# A nanobody against a DapH/DapD/GlmU-related protein

The starting design is a 121-residue nanobody that has no reliably predicted position on its target, a DapH/DapD/GlmU-related protein from the Stutzerimonas stutzeri group. All structures and binding outcomes here are computed, and nothing is measured.

Target, possibly a single domain: MGRIIFFKLWPFLKALVFLFKLLPRFFLSFLWSIATVFSGPFAVLFRYLSFSAKAGRFDKNTYIGTHVILKNIGNMEVGENFSLHDFCYVDAVGGIRVGHNVSIAHGSSLISFNHTWDAVDVPIKYNPVKKAPIVIGDNVWIGCGVRIMPGVTIGERSIVAAGSVVVKDVPENTIVGGVPAKVIKAI

Starting nanobody: QVQLVESGGGLVQAGGSLRLSCAASGFTVSGKSMRWYRQAPGKEREWVAAIYGSRGLTYYADSVKGRFTISRDNAKNTVYLQMNSLKPEDTAVYYCNVRVLGSGLELEDYWGQGTQVTVSA

In silico complex, binder last:
């Protein structure tokens, strides 16, 4: 029901996103802080509009769940039918690109940077960060509680099992899992 | 055997254009993550552009966005890098890269020998 109505209303929703883009950033952040804790169709709509207004590229039928933390999403591009479920953490400072028909289950993290450790006389937490993009192909399912680390490309039509820590690229047409994630099987 | 052969490099004036080719054998480029890197003398190899997946999604480093275009021709099993508005800082050896799933279920990197691009002021 919601996706069918979304398609029929797409030109109108695109116009609303454009209007949301005209709002001051502090007001968009205020709207987000309210919408992120509420349920129901209006909260879902406001989360969509707020996300889409801030994103580097937005598209049709995006779902953003409750209690999602979004940082630097001006560097984030998403395709059609993207779902980012409750309690996900996204920091796109190094860039994040997501294809079509991707679902990221609740409590997962996409982190496009890491601390370095080369300055041996400086605590690691004060060492400079290194940014690296995350790329997710089409038709990918990310299980709940997954950590996707900087510089990772996740191949199209792949599944990342719940609880996995993805530190290396995931081949297309596979299921991966574990800490660190490894290929479990081809599909 | 996976092989990548780059070609199309050369000497060009600033503001000019070149088109690099990466001919692939031993695998099909469709559906793979095909990437261009470059390495200037005394510097680390840096990523430039990528074409990914069966839709051919393209990605670019900020330093080349808007000037370079990656593309592929599946029938010729070849990936291209069209470089426009070239600058002296684009001078480097350009390498093509692919990651292919190996027999141990691990992705393996394959590199070509590279092609030199020199941009004069």
């Amino acid at each position: 029901m919601g996706r069918i109505i979304f398609f029929k209303l797409w030109p109108f929703l695109k116009a609303l996103v454009f209007l949301f883009k005209l709002l001051p950033r502090f007001f968009l952040s205020f709207l987000w802080s309210i919408a992120t804790v509420f349920s129901g169709p209006f909260a879902v709509l406001f989360r969509y509009l707020s996300f889409s207004a801030k994103a580097g590229r937005f598209d049709k039928n995006t779902y953003i769940g409750t209690h999602v933390i979004l940082k630097n999403i001006g560097n984030m591009e998403v395709g059609e039918n993207f779902s980012l479920h409750d309690f996900c953490y996204v920091d796109a400072v190094g860039g994040i690109r997501v294809g079509h028909n991707v679902s990221i289950a609740h409590g997962s993290s996409l982190i496009s940077f890491n601390h370095t450790w080369d300055a041996v006389d400086v605590p690691i937490k004060y060492n400079p960060v290194k940014k690296a993009p995350i790329v997710i192909g089409d038709n990918v399912w990310i299980g709940c509680g997954v950590r996707i680390m900087p510089g990772v490309t996740i191949g199209e039509r792949s599944i990342v099992a719940a609880g996995s820590v993805v530190v290396k690229d995931v081949p297309e047409n596979t299921i991966v899992g574990g800490v660190p994630a490894k290929v479990i099987k081809a599909i | 055997q996976v092989q990548l052969v780059e070609s199309g490099g050369g000497l060009v004036q600033a503001g000019g254009s070149l088109r690099l080719s990466c001919a692939a054998s031993g695998f099909t480029v469709s559906g793979k993550s095909m990437r261009w890197y470059r390495q200037a003398p005394g510097k680390e190899r840096e990523w430039v552009a990528a074409i990914y997946g069966s839709r051919g999604l393209t990605y670019y480093a900020d330093s080349v966005k808007g000037r370079f275009t990656i593309s592929r021709d599946n029938a010729k099993n070849t990936v291209y890098l069209q470089m426009n508005s070239l600058k002296p800082e684009d001078t480097a050896v350009y390498y093509c890269n692919v990651r292919v799933l190996g027999s141990g279920l691990e992705l393996e990197d394959y590199w070509g020998q590279g092609t030199q691009v020199t941009v004069s002021a």

Numbering is sequential along each chain and follows no antibody scheme. Each round makes swaps in the nanobody and compares the result with the parent, the best design up to then.

## The CDR2 tip and the CDR3 leucines

Round 1 makes R55K in CDR2, where the arginine has no assignable partner. Predicted binding is reduced. The variant also lacks a settled pose, so contacts cannot show why one positive side chain fails to replace another.

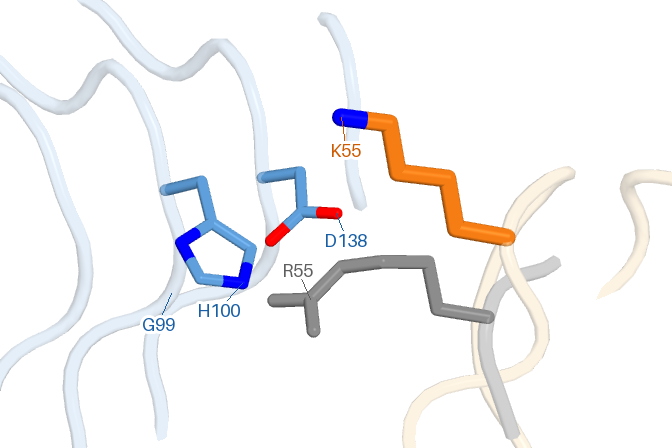
R55K beside target G99, H100 and D138, with the old side chain gray, the new one orange and target residues blue. Here and below, any dashes link polar atoms that lie close in one sampled model; the text counts only contacts that most of the models share.

Round 2 tries S54P at the neighboring serine, whose contacts are equally unknown. It underperforms in silico and remains unplaced. Proline restricts the backbone and removes its NH, which may suit this loop poorly.

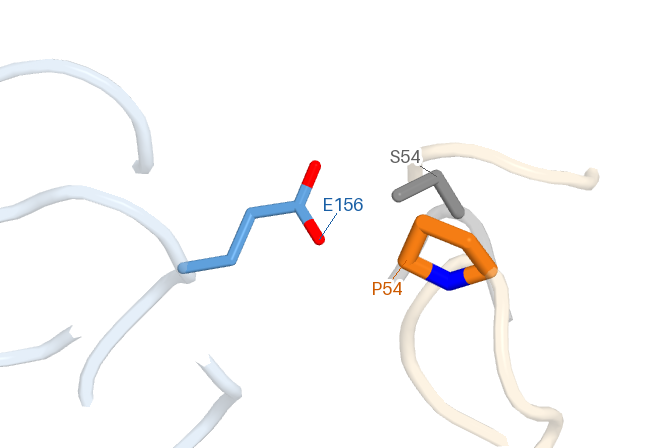
S54P near target E156.

Round 3 combines S54R with L107F in CDR3, again without known contacts. The pair is expected to reduce affinity. No dependable pose emerges, and the two enlargements cannot be judged separately.

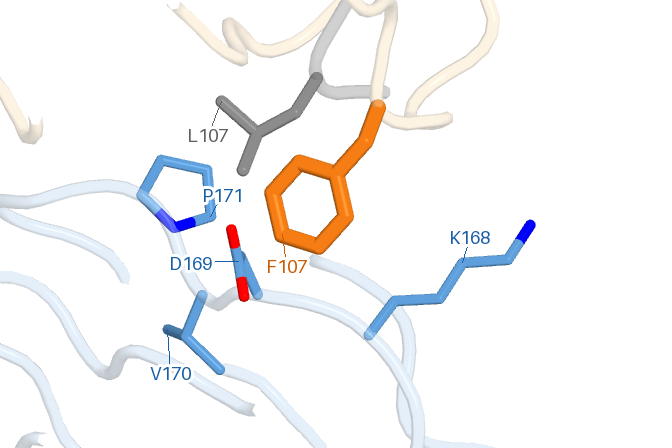
L107F beside target K168, D169, V170 and P171.

In round 4, L101G strips the side chain from another unplaced CDR3 leucine. This is predicted to be damaging. The pose stays uncertain, though lost hydrophobic surface or a looser loop could be responsible.

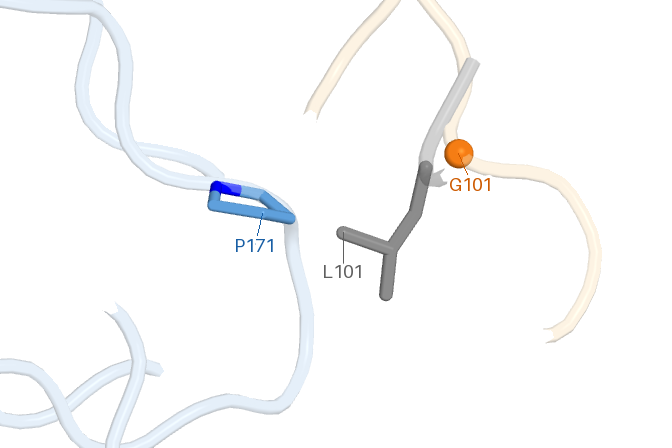
L101G near target P171.

Round 5 shortens a further CDR3 leucine of unknown contacts with L105V. Predicted binding falls, still without a trustworthy pose. Valine may simply lack the reach.

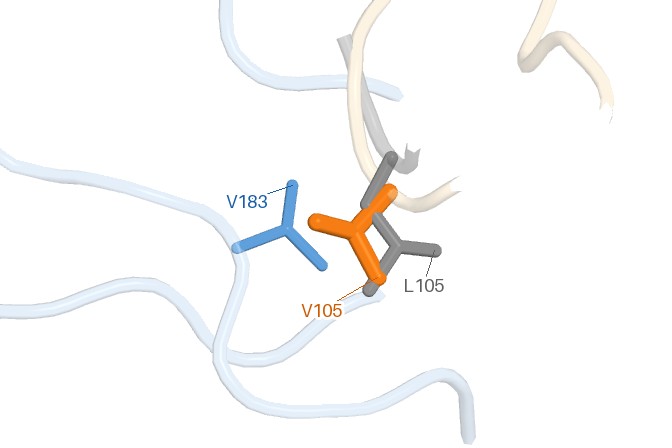
L105V near target V183.

Round 6 returns to the unplaced serine with S54K. Predicted binding is essentially unchanged. The model does now settle, with K54 lying against target E156 and forming a backbone hydrogen bond to it, but the starting design remains the parent.

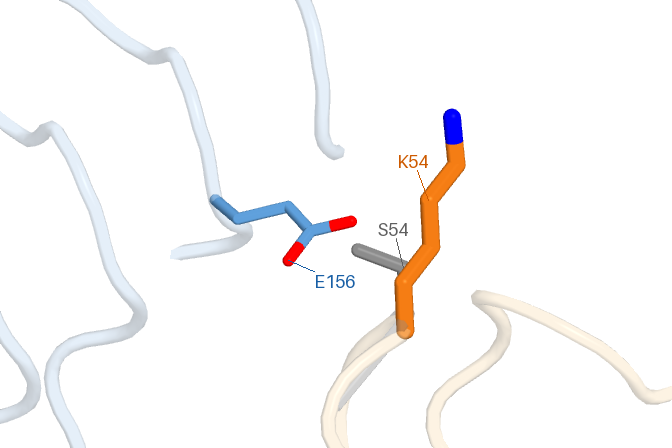
S54K beside target E156.

## The CDR2 flank and the surrounding loops

Round 7 pairs L57M with Y59W, neither original residue having defined contacts. The variant outperforms in silico and becomes the parent. W59 rests on target G95, I96, R97, P133 and V135, while M57 grazes R97, G99, V135 and I136. The broad indole plausibly covers this largely nonpolar patch well, although the credit belongs to the pair.

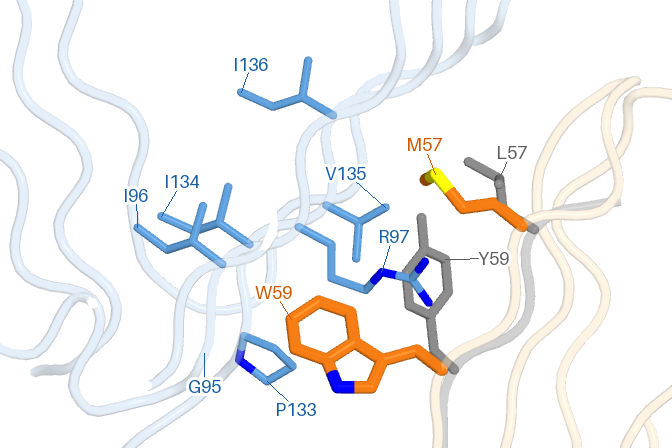
Y59W and L57M among target G95, I96, R97, P133, V135 and I136.

Round 8 makes S54G and L105R. In the parent, S54 hydrogen-bonds to target E156 through both backbone and side chain, and L105 leans on target V183. Together the swaps are expected to reduce affinity. G54 keeps only the backbone bond, while R105 still touches V183 and adds a hydrogen bond to its backbone. Losing the serine hydroxyl or placing a charge beside valine could each be the cost.

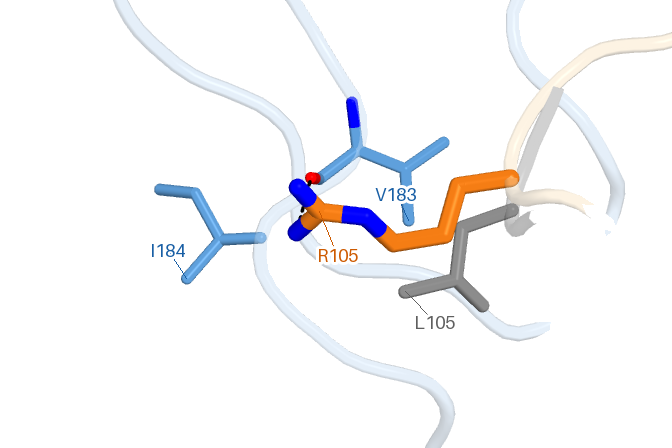
L105R beside target V183 and I184.

Round 9 applies L101F to a leucine that sits against target P171. Predicted binding is sharply reduced, and the pose becomes unreliable. Since glycine also fared poorly here, the site seems to favor a medium-sized aliphatic side chain.

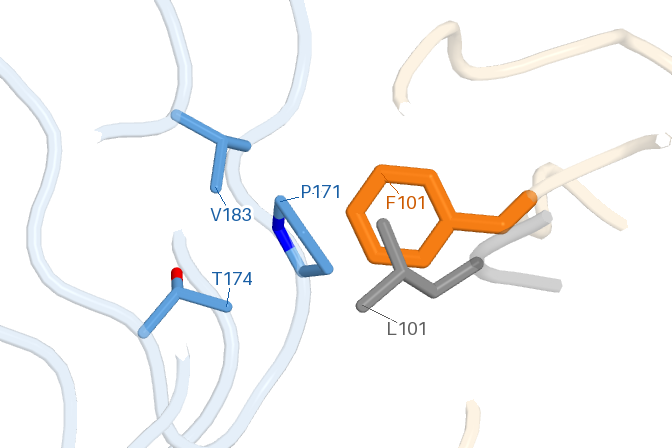
L101F among target P171, T174 and V183.

Round 10 joins S54K with R55Q. S54 holds target E156, while R55 lies against target H100 and D138, hydrogen-bonding to the first and forming a salt bridge with the second. The combination is predicted to be highly damaging, and no firm pose survives. Glutamine cannot supply the charge for D138, a likely cause, but S54K was tolerated only in an earlier parent and may contribute.

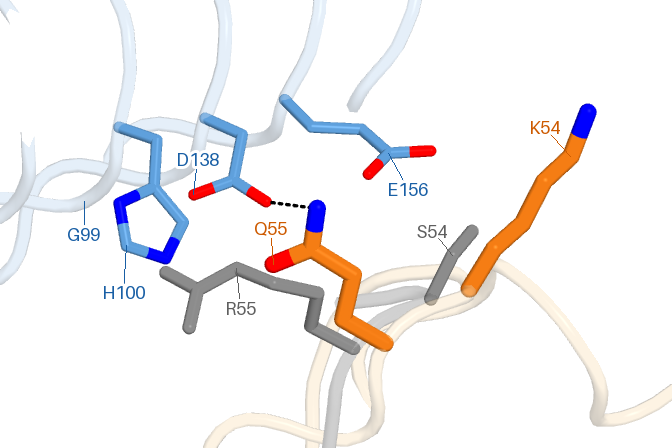
R55Q and S54K with target G99, H100, D138 and E156.

## The surface around target T153

Round 11 makes Y52Q and R55P, replacing a tyrosine in contact with target V135 and T153 and the arginine that engages H100 and D138. The variant underperforms badly in silico and cannot be placed with confidence. Reduced nonpolar contact, a missing salt bridge and a constrained backbone are all possible reasons.

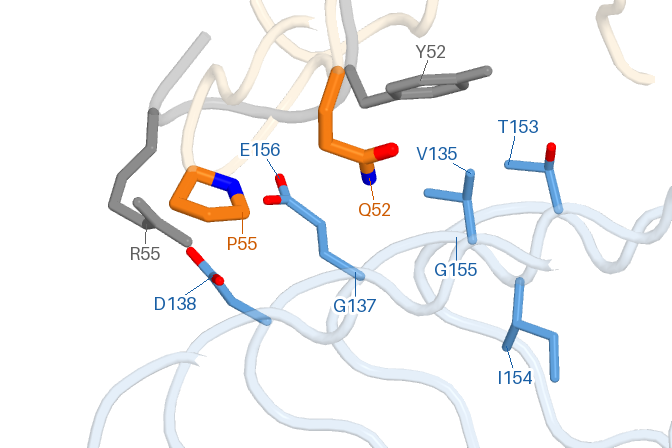
R55P and Y52Q, laid onto the earlier design's pose, near target V135, D138, T153 and E156.

Round 12 changes the same tyrosine, still against V135 and T153, with Y52L alone. This is expected to enhance affinity greatly, and the variant becomes the parent. L52 retains only the T153 contact, and the nanobody's W59 leaves target G95, I96 and R97. Lost contacts hardly explain a gain, but a more compact hydrophobic residue may let CDR2 seat more comfortably.

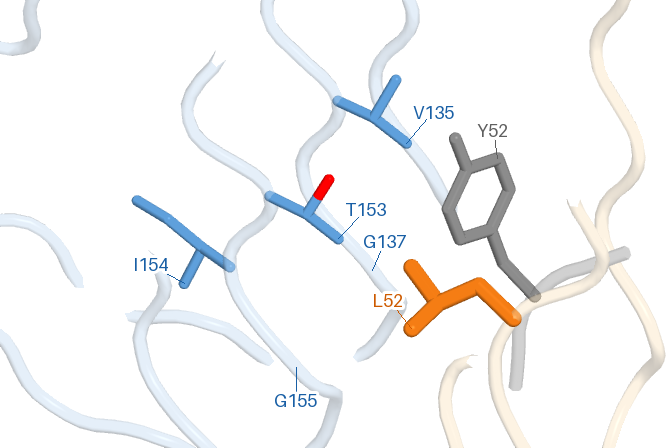
Y52L among target V135, G137, T153, I154 and G155.

Round 13 tries L52V with R55K. L52 rests on target T153, and R55 touches H100 and pairs with D138. Predicted binding drops steeply, and the pose is no longer dependable. Both swaps preserve chemical class while changing shape and reach, so geometry probably matters at one or both positions.

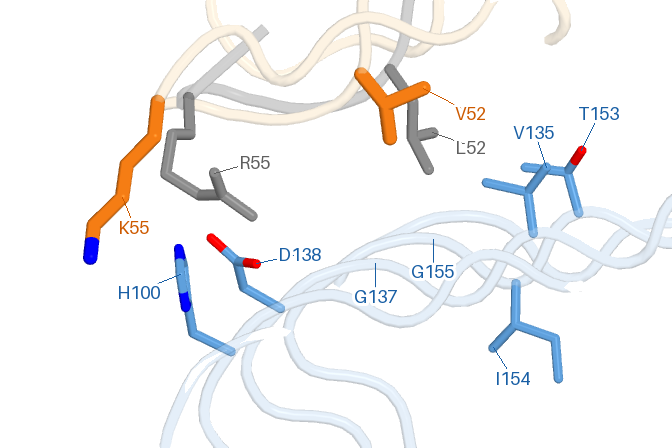
R55K and L52V near target H100, V135, D138 and T153.

Round 14 makes S33A in CDR1, where the serine only brushes target T153. The swap is predicted to be advantageous and is carried forward. A33 makes the same faint contact, so the contacts offer no explanation. Removing a hydroxyl that lacks a good partner is one possibility.

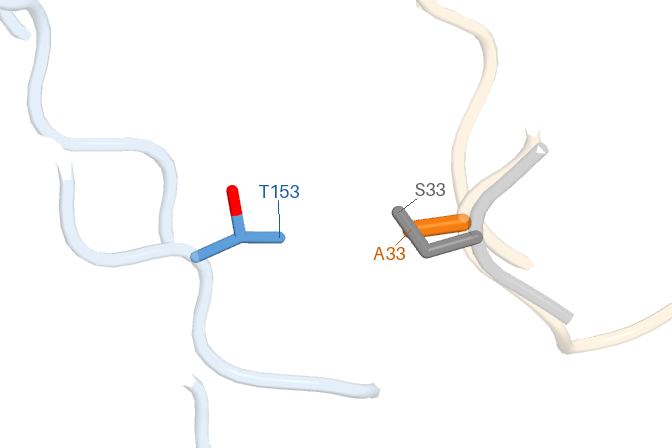
S33A beside target T153.

## Position 59 and the CDR1 and CDR2 loops

Round 15 reverses an earlier swap with W59Y, at a tryptophan that now spans target V135 and T153. Predicted binding is reduced. Y59 touches R97, P133 and V135 but misses T153, and the nanobody's W47 gains contact with P133. This single swap supports tryptophan's own contribution, perhaps because its larger ring system fits this surface better.

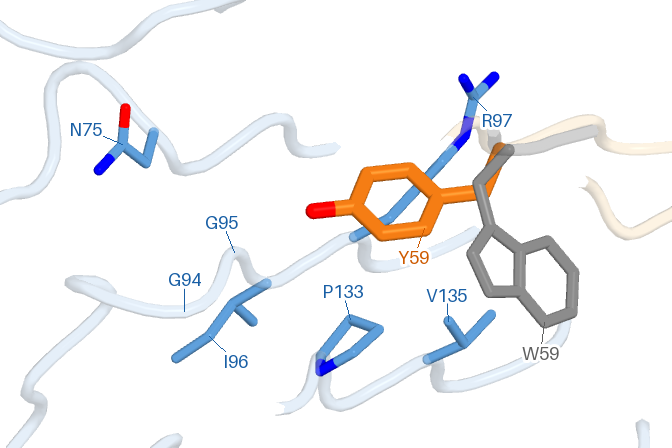
W59Y among target G95, R97, P133 and V135.

Round 16 combines G31Y with W59M. G31 in CDR1 skims target E156 and E172, while W59 covers V135 and T153. The pair is expected to reduce affinity substantially. Y31 meets E172, and M59 lies along G95, R97, P133 and V135. Elsewhere in the nanobody, W47 reaches P133 and L52 moves from T153 to V135. The new contacts apparently fail to compensate for the shift away from T153, though neither swap is isolated.

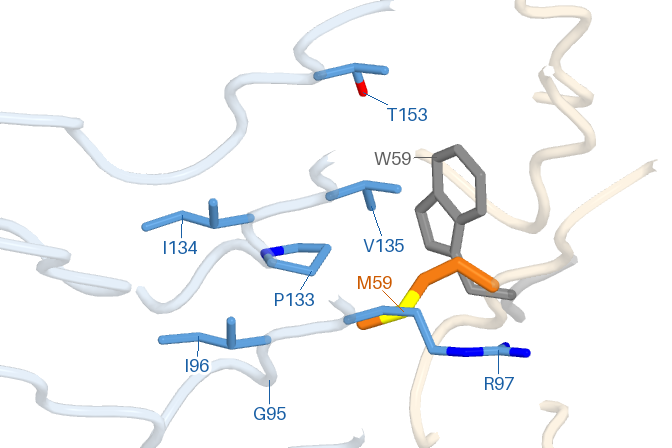
W59M among target G95, R97, P133, V135 and T153.

Round 17 makes G53R and W59F, at a CDR2 glycine just within reach of target E156 and the tryptophan over V135 and T153. The variant strongly underperforms in silico and has no stable placement. Arginine may crowd the loop despite the nearby negative charge, or phenylalanine may be too small to replace the indole.

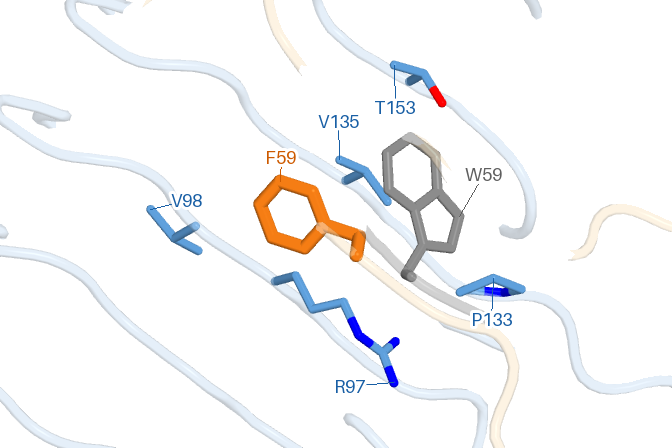
W59F near target R97, V98, P133, V135 and T153.

## The whole interface

The best design is the product of round 14, carrying S33A, Y52L, L57M and Y59W. Its predicted binding is greatly improved over the start, and its interface is modelled with confidence.

Final nanobody: QVQLVESGGGLVQAGGSLRLSCAASGFTVSGKAMRWYRQAPGKEREWVAAILGSRGMTWYADSVKGRFTISRDNAKNTVYLQMNSLKPEDTAVYYCNVRVLGSGLELEDYWGQGTQVTVSA

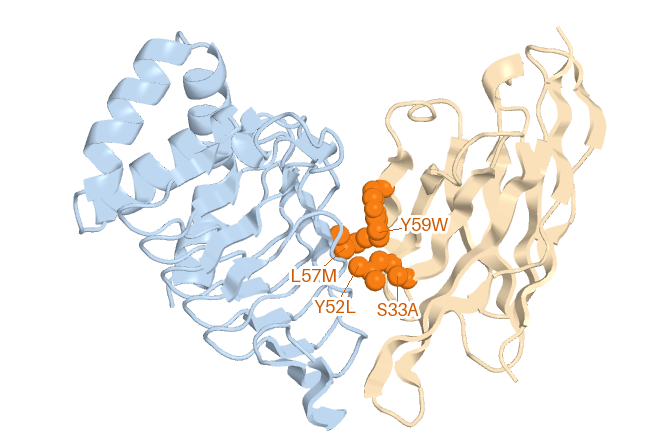
The final complex, with the target pale blue, the nanobody pale orange and the side chains that differ from the start as orange spheres.

The predictions favor hydrophobic contact over target V135 and T153, with tryptophan at nanobody position 59, leucine at 52 and alanine nearby at 33. M57, never tested alone, lies on target R97 and G99, and the nanobody's T58 forms a backbone hydrogen bond to R97. In CDR3, leucines provide further nonpolar contact: L101 with target P171 and V183, L105 with V183, and L107 with D169 and P171.

The target's acidic residues are met by polar and positive side chains. Nanobody R55 pairs with D138, and S54 hydrogen-bonds to E156. K32 pairs with target E172, while R35 and R99 both pair with D169, and R35 also hydrogen-bonds to T153. These last three nanobody positions are never varied, so their importance rests on the model alone.

The predictions disfavor replacing R55, even with lysine, as well as proline at 54, glycine or phenylalanine at 101, valine at 105, and tyrosine at 52 or 59. Bulky replacements for G31 and G53 also warrant caution, although each appears only alongside the loss of W59. On this surface, well-fitted side chains appear to count for more than additional contacts.